# An Antibody Fv Meets a Cupin Barrel

An arginine projects from a strand of the target, the Cupin 2 conserved barrel domain protein from Cyanophyceae, and meets both chains of a designed antibody Fv. The structures and effects described here are computed predictions, plausible but not verified by measurement.

Target sequence: MVATLASPPTTSIHLPDLIQYPASGVYSRILARDAVCRSSLFCLTAGTEIDKHTAPHNATIHIVEGAGKLTFQNEARFLEAGRFITVPAQIPYAIKALSNMTFVLTHSVNI

Starting Fv: VH: EVKLVESGPELKKPGETVKISCKASGFNFTNYEINWVKQAPGKGLKWMGWIEVGTGEPTYADDFKGRFAFSLETSASTAYLQINNLKNEDTATYFCARSSPPEFGMDYWGQGTTLTVSS VL: DIVMTQAPATLSVTPGDRVSLSCRASQSVYWELYWYQQKSHESPRLLLKYASYPESGIPSRFSGSGSGSDFTLTINSVEPEDVGMYYCQNIYDDPYTFGGGTKLEIK

Co-folded model of the target and the binder:
Amino acid sequence: MVATLASPPTTSIHLPDLIQYPASGVYSRILARDAVCRSSLFCLTAGTEIDKHTAPHNATIHIVEGAGKLTFQNEARFLEAGRFITVPAQIPYAIKALSNMTFVLTHSVNI
Amino acid sequence: EVKLVESGPELKKPGETVKISCKASGFNFTNYEINWVKQAPGKGLKWMGWIEVGTGEPTYADDFKGRFAFSLETSASTAYLQINNLKNEDTATYFCARSSPPEFGMDYWGQGTTLTVSS
Amino acid sequence: DIVMTQAPATLSVTPGDRVSLSCRASQSVYWELYWYQQKSHESPRLLLKYASYPESGIPSRFSGSGSGSDFTLTINSVEPEDVGMYYCQNIYDDPYTFGGGTKLEIK
Repeated sequence: MVATLASPPTTSIHLPDLIQYPASGVYSRILARDAVCRSSLFCLTAGTEIDKHTAPHNATIHIVEGAGKLTFQNEARFLEAGRFITVPAQIPYAIKALSNMTFVLTHSVNI
Repeated sequence: EVKLVESGPELKKPGETVKISCKASGFNFTNYEINWVKQAPGKGLKWMGWIEVGTGEPTYADDFKGRFAFSLETSASTAYLQINNLKNEDTATYFCARSSPPEFGMDYWGQGTTLTVSS
Repeated sequence: DIVMTQAPATLSVTPGDRVSLSCRASQSVYWELYWYQQKSHESPRLLLKYASYPESGIPSRFSGSGSGSDFTLTINSVEPEDVGMYYCQNIYDDPYTFGGGTKLEIK
């Protein structure tokens, strides 16, 4: 599922209905986007890593289900359902799924 | 070190089939997509589509639906581009390139495979 | 399909010149536009992400601006090794189309 209309409507999405885990790796889909934000659902099969990378925009990560680990440079944080994390632009991070784990990632443009 | 190494040059005749390989190393293959990009002689880059390594699901640009197939041999960290029923206009260099969510940039590219199709 | 139009087709410059390359999309791609450099007989390399964010290792003379449908790649002081093709790419919606490219050459 890709783009909404040019002027995005109000939407309501029940996230559990969209969750899928591949045999290995990452499944993702865009939930909503507009001129300044993009929110995506990420489903990571247990053992999957999103390798260390630097996000060019501010990011928020909201854990929907499962467990994992978020690594900033020299720190690590346990991830579990209900965690809400902010990562400022240019701060490198990595994510590892310790179980099947789903989260919402929102990128927002610096103005 | 991240590397993508493509198979060597191919010389083919119209109607034949070619299979180009792209061997990945230095990264977690199943966490990425492999894109294929066509560049005809003297022309620009044309996105052909990608394959999600974790799921094995290919996506093709409209011009590449039909005779073109993306596939994987995940145990060998290798992606394949197969072109059936070759035509003269398939003469081009074919690049593989990796990308990943959430950034989706093609940050590492193979060296390109030159395919020549002539009678 | 989103059509990406680049101008000029060819840009002939003297080393040290400040140059700007244009990329225009047929509809808004917001901030989801990438720039690539391809030197002669080489693979493309990712230059800028999201219109303006340089990839690791890209010289500071490369910068990008714009959003929506009108984008610019600027090279502050062109160096001889910058000769080659420059492509913009829409990453907003599939197919993820490239522009036709701008050739940068030295007079």

Numbering runs sequentially along each chain and follows no antibody convention. Binder residues are marked heavy or light, and the rest belong to the target. At the outset the arginine, R38, forms a salt bridge with light E32, hydrogen-bonds to light Y50 and the backbone of heavy P102, and lies against light W31 and heavy F104. Each mutant is compared with the baseline, the best design so far.

## 1. Light Y92F

Engineered into the baseline, the light Y92F mutation is predicted to preserve binding. This CDR-L3 tyrosine rests against R33 and hydrogen-bonds to it through the backbone. Phenylalanine does both as well, so the hydroxyl appears dispensable. With nothing gained, tyrosine stays.

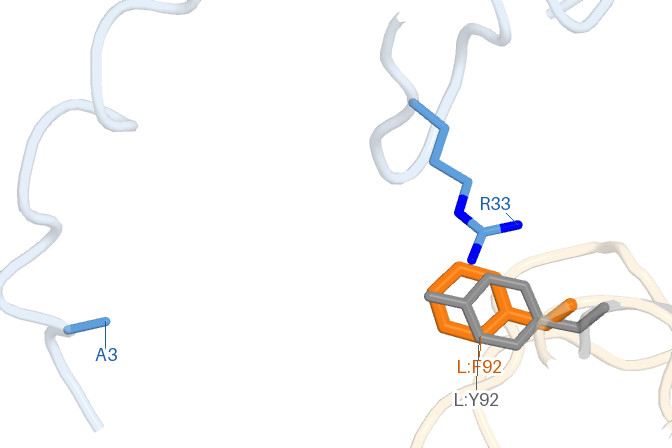
Light Y92F near target A3 and R33, with the old side chain gray, the new one orange and target residues blue. Each close-up shows one of several predicted models, with close polar atoms joined by dashes; only those that persist from model to model count as bonds in the text.

## 2. Heavy G54R

With heavy G54R, the Fv is expected to bind far less strongly. The CDR-H2 glycine only grazes P22 and S24 in a target loop, and the arginine mutant cannot be placed reliably on the target. There may be no room for a side chain, or the turn may need glycine's backbone freedom. Glycine is retained.

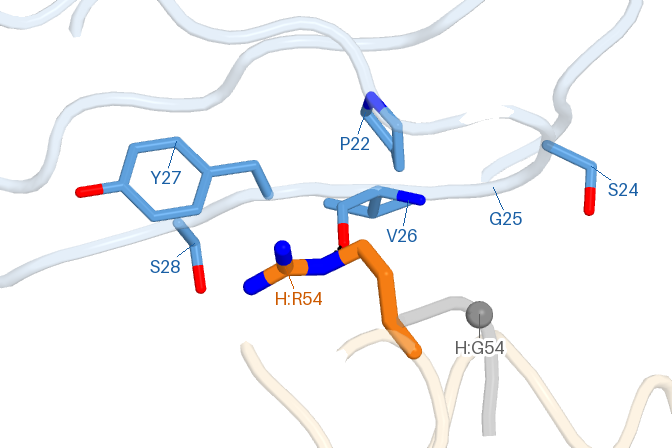
Heavy G54R beside target P22 and S24 through S28.

## 3. Light Y50F

If light Y50F goes ahead, the baseline is predicted to be matched as a binder. Removing this CDR-L2 hydroxyl costs the hydrogen bond to R38, but the ring still lies against P56 and H57, and heavy N31 gains contact with V26. The hydrogen bond seems either modest in value or readily offset. The baseline is unchanged.

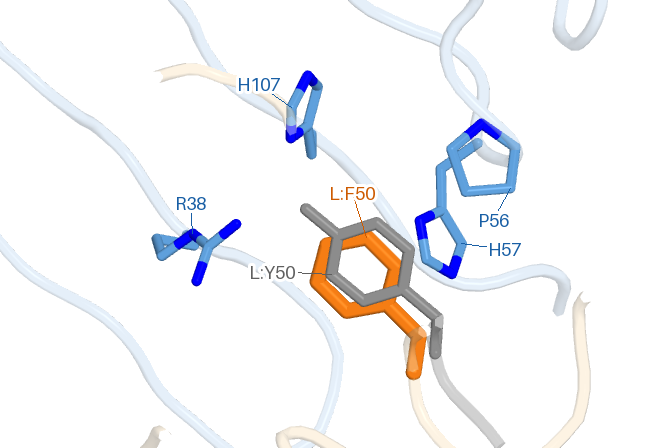
Light Y50F among target R38, P56, H57 and H107.

## 4. Light W31N

The light W31N mutant is predicted to bind far less avidly than the baseline. The CDR-L1 tryptophan hydrogen-bonds to the backbone of A35 and spreads across R38, H57 and V109. With asparagine, no dependable binding mode emerges. A small amide can donate a hydrogen bond but probably cannot replace the broad indole surface, and tryptophan stays.

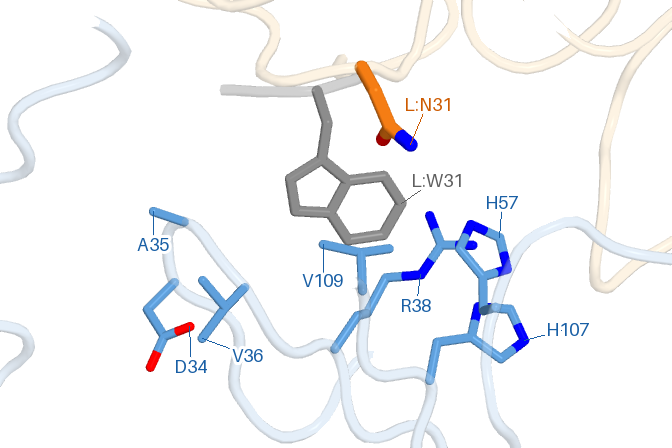
Light W31N with nearby target residues including A35, R38, H57 and V109.

## 5. Heavy E52L

Introduced into the baseline, heavy E52L leaves predicted binding about the same. Neither glutamate nor leucine holds a persistent target contact from this CDR-H2 position, although light K49 gains a hydrogen bond to the backbone of T54. Exchanging the charge for a branched hydrocarbon brings no evident benefit, and the mutation is set aside.

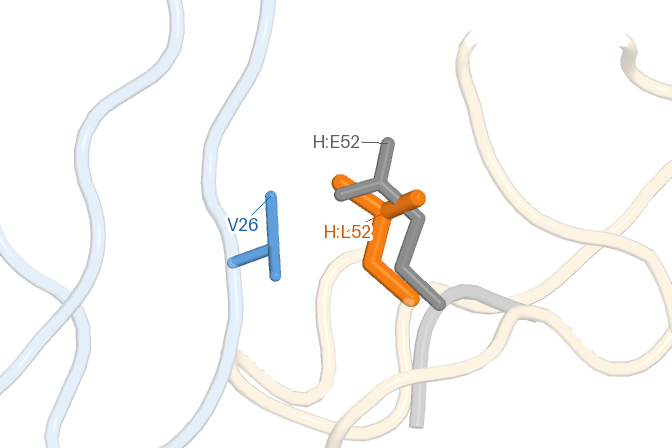
Heavy E52L near target V26.

## 6. Light Y53L

Carrying light Y53L, the Fv is expected to bind about as strongly. Leucine keeps this CDR-L2 position against P56 and also reaches A55. Elsewhere, heavy Y32 settles against D51, light K49 hydrogen-bonds to the T54 backbone and light Y92 gains a hydrogen bond to R33, while light Y50 loses its bond to R38. The rearrangement yields no clear advantage, so tyrosine remains.

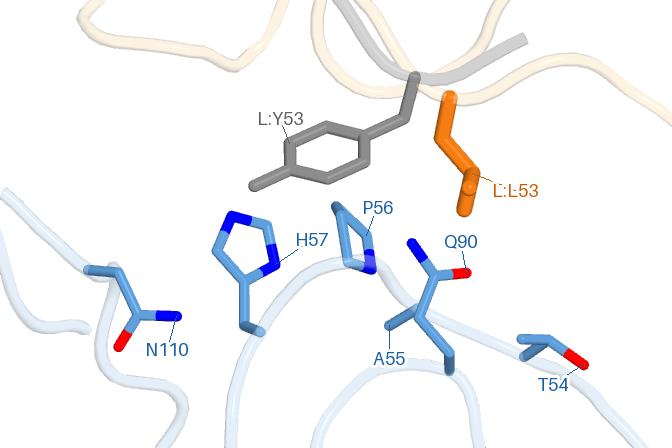
Light Y53L beside target T54 through H57, Q90 and N110.

## 7. Light E32R

If light E32R is made, the baseline is predicted to be much the better binder. The CDR-L1 glutamate forms salt bridges with R33 and R38, whereas the mutant has no trustworthy placement. Charge reversal presumably turns attraction into repulsion by setting an arginine beside those of the target. Glutamate is kept.

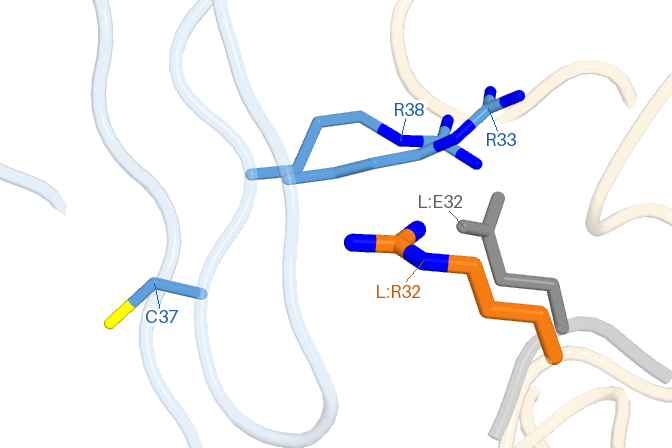
Light E32R with target R33, C37 and R38.

## 8. Heavy Y32P

The heavy Y32P mutant is predicted to bind less avidly than the baseline. Tyrosine in CDR-H1 hydrogen-bonds to D51, while proline makes no lasting contact. The backbone hydrogen bond from heavy P102 to R38 also disappears, suggesting that proline's constrained backbone disturbs more than its own site. The mutation is dropped.

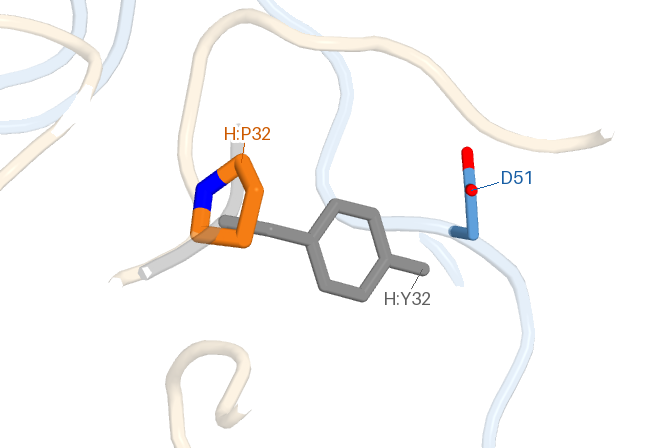
Heavy Y32P near target D51.

## 9. Heavy G54L

Built into the baseline, the heavy G54L mutation is predicted to loosen binding greatly. Glycine's glancing approach to P22 and S24 gives way to a complex whose geometry is uncertain. Leucine is uncharged yet fares like arginine, which points to bulk or backbone shape as the difficulty. Glycine stays.

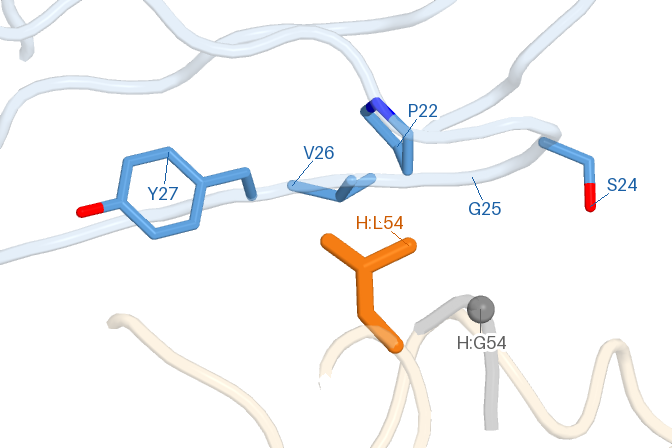
Heavy G54L beside target P22 and S24 through Y27.

## 10. Heavy E52M

With heavy E52M, the Fv is expected to bind more strongly. Where glutamate has no stable partner, methionine lies against Y27. Heavy T30 gains a backbone-to-backbone hydrogen bond with V26 and heavy N31 also meets V26, though heavy P102 loses contact with H53.

Because leucine gives no gain here, removing the charge is unlikely to be the whole explanation. Methionine's longer, unbranched chain may reach an aromatic ring that leucine misses, and sulfur often sits favorably against such rings. This mutant becomes the baseline.

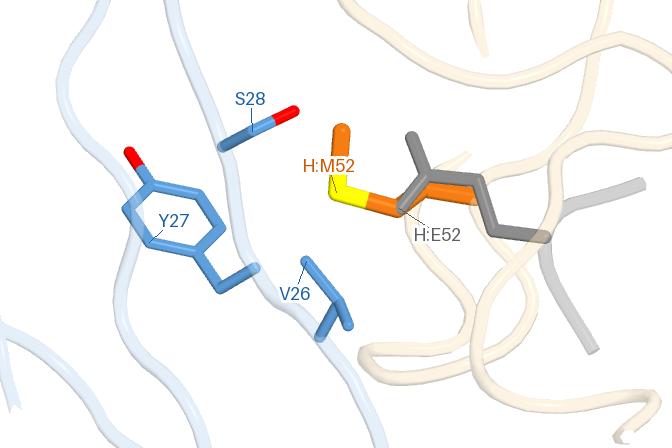
Heavy E52M with target V26, Y27 and S28.

## 11. Light D94E

If light D94E goes ahead, the mutant is predicted to match the new baseline. Neither acid engages the target steadily from this CDR-L3 position. The extra methylene conserves the charge and apparently brings no partner within reach, so aspartate remains.

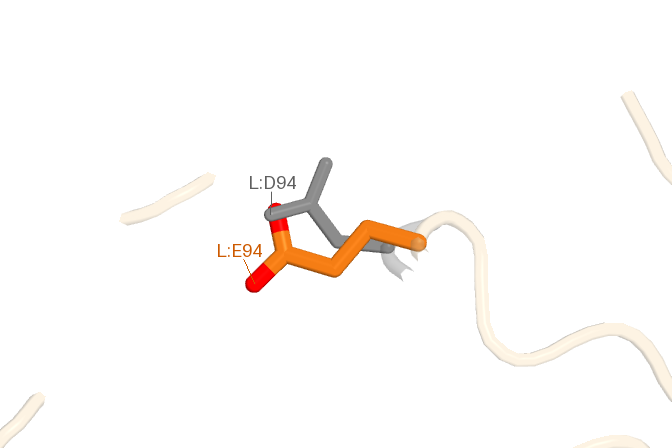
Light D94E, with no target residue close enough to be drawn.

## 12. Heavy G54I

The heavy G54I mutant is expected to bind far less avidly than the baseline. Glycine now skims P22, A23, S24 and V26, and with isoleucine the Fv finds no convincing orientation. A β-branched side chain would plausibly crowd this stretch of target or strain its own loop, consistent with the arginine and leucine results. The baseline stands.

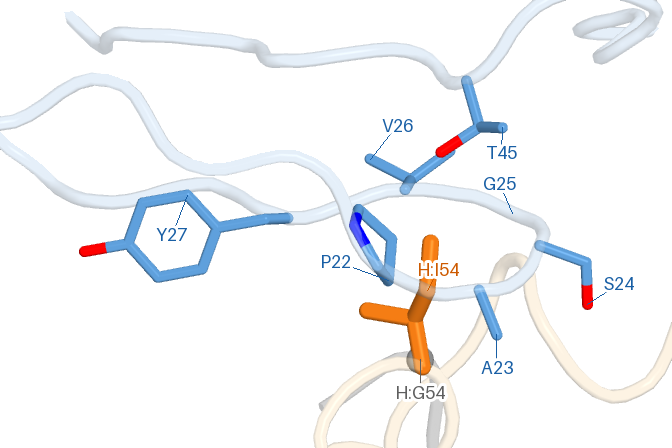
Heavy G54I laid onto the earlier design's pose, beside target P22 through Y27 and T45.

## 13. Light Y53F

Engineered into the baseline, light Y53F preserves predicted binding. Phenylalanine rests on P56 as tyrosine does. Taken with the leucine mutant, this suggests that nonpolar surface against the proline is enough, with no need for a hydroxyl or even a ring. The mutation is not carried forward.

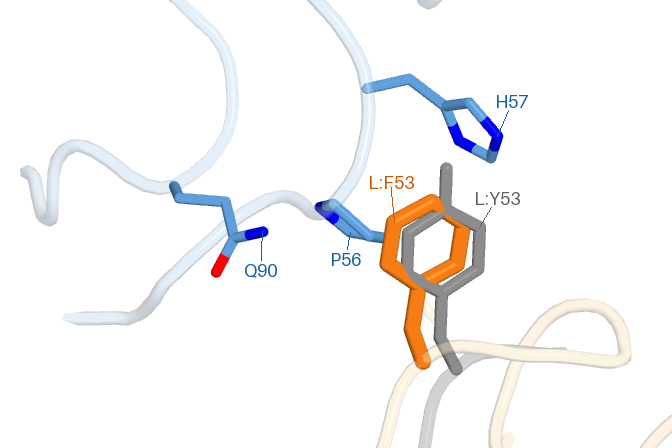
Light Y53F near target P56, H57 and Q90.

## 14. Heavy N31R

Given heavy N31R, the Fv is expected to bind about as strongly as before. The CDR-H1 asparagine touches V26 and hydrogen-bonds to the E49 backbone. Arginine gives up both for contact with I50, and light Y50 loses its hydrogen bond to R38. The contacts alone do not explain why these losses cost so little. Asparagine stays.

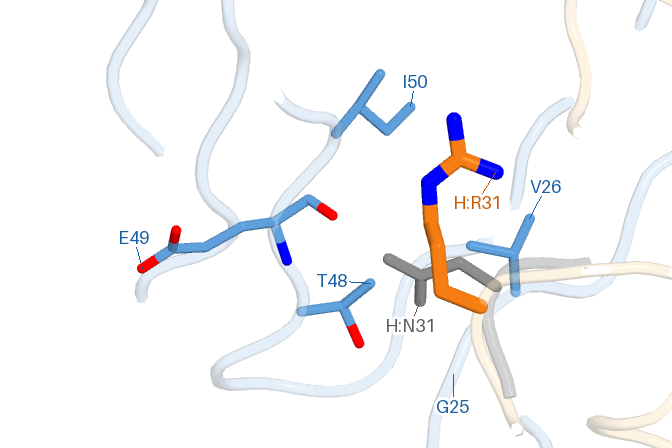
Heavy N31R among target G25, V26, T48, E49 and I50.

## 15. Heavy G54L

If heavy G54L is made again, now alongside heavy M52, the baseline is predicted to remain by far the better binder. Glycine brushes P22, A23, S24 and V26, while the leucine mutant again lacks a reliable fit. The nearby methionine evidently does not relax the preference for glycine, which is retained.

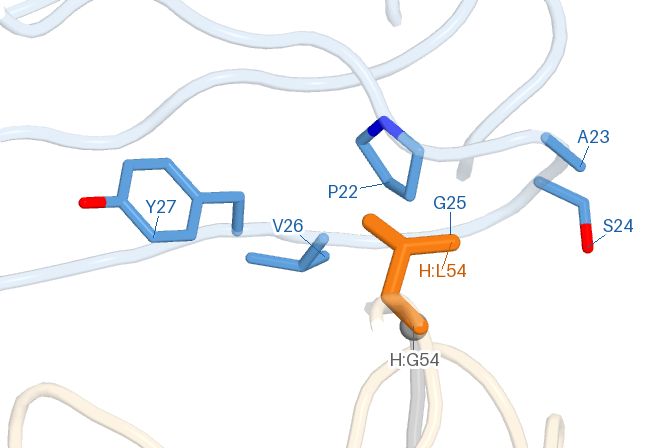
Heavy G54L laid onto the earlier design's pose, beside target P22 through Y27.

## 16. Heavy F104Y

The heavy F104Y mutant is expected to bind about as well as the baseline. Phenylalanine in CDR-H3 contacts I30 and R38. Tyrosine keeps only R38, while heavy P102 regains H53. The added hydroxyl finds no hydrogen-bond partner on the target, and the packing changes may cancel. Phenylalanine remains.

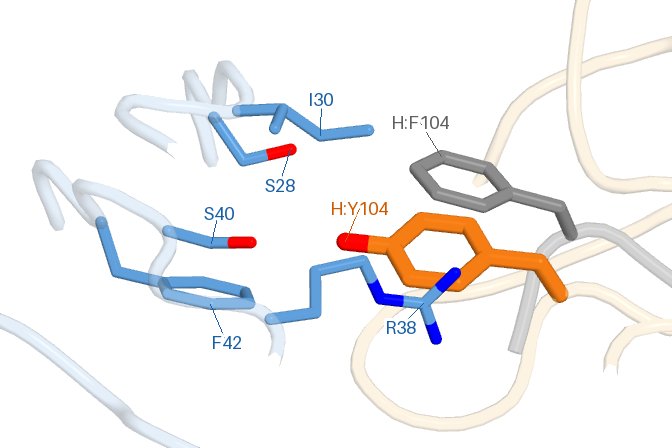
Heavy F104Y with target S28, I30, R38, S40 and F42.

## 17. Heavy P102F

Introduced into the baseline, the heavy P102F mutation is predicted to tighten binding greatly. The CDR-H3 proline lies against F42, L105 and H107 and hydrogen-bonds to R38 through its backbone. Phenylalanine keeps that bond and the contacts with F42 and L105, gives up H107, and reaches I50 and H53. Heavy N28 also gains a hydrogen bond to the E49 backbone, and heavy N31 meets I50.

The larger ring probably fills a mostly nonpolar hollow that proline only partly occupies, without sacrificing the polar anchor. The mutation is adopted.

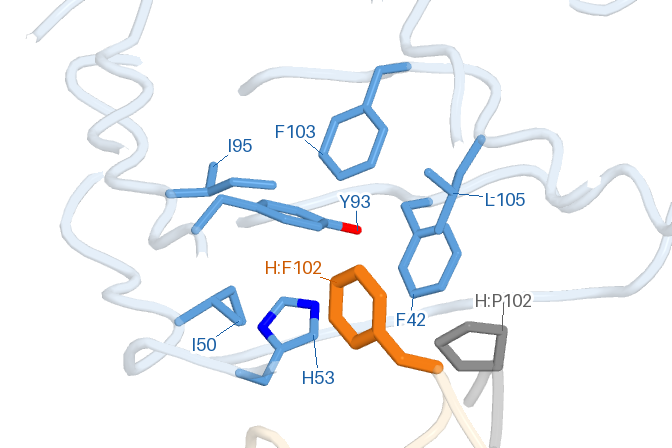
Heavy P102F among target F42, I50, H53, Y93, I95, F103 and L105.

## What the target asks of a binder

The best design overall is heavy E52M + heavy P102F. It is predicted to bind far better than the starting Fv, and its interface is modelled with confidence.

Final Fv: VH: EVKLVESGPELKKPGETVKISCKASGFNFTNYEINWVKQAPGKGLKWMGWIMVGTGEPTYADDFKGRFAFSLETSASTAYLQINNLKNEDTATYFCARSSPFEFGMDYWGQGTTLTVSS VL: DIVMTQAPATLSVTPGDRVSLSCRASQSVYWELYWYQQKSHESPRLLLKYASYPESGIPSRFSGSGSGSDFTLTINSVEPEDVGMYYCQNIYDDPYTFGGGTKLEIK

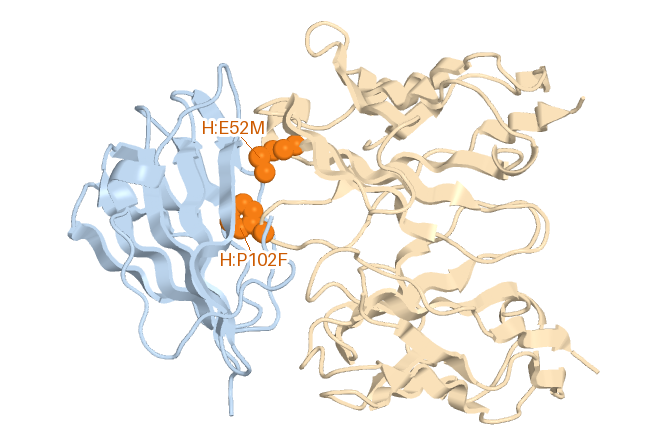
The whole final complex, with the target pale blue, the binder pale orange and the side chains that differ from the start as orange spheres.

The predictions favor nonpolar packing beside a charged anchor. Phenylalanine at heavy 102 suits the surface formed by F42, I50, H53 and L105 while its backbone holds R38, and flexible methionine at heavy 52 reaches Y27. Light 32 calls for an acid facing R33 and R38. Light 31 favors the broad ring of tryptophan, which rests on V109 in the final complex, and heavy 54 favors glycine beside the loop from P22 to G25.

Other positions appear more permissive. Light 50, light 92 and heavy 104 accept either phenylalanine or tyrosine, light 53 also accepts leucine, heavy 31 tolerates arginine, and light 94 takes either acid. The predictions weigh against bulky side chains at heavy 54, positive charge at light 32, a small amide at light 31 and proline at heavy 32.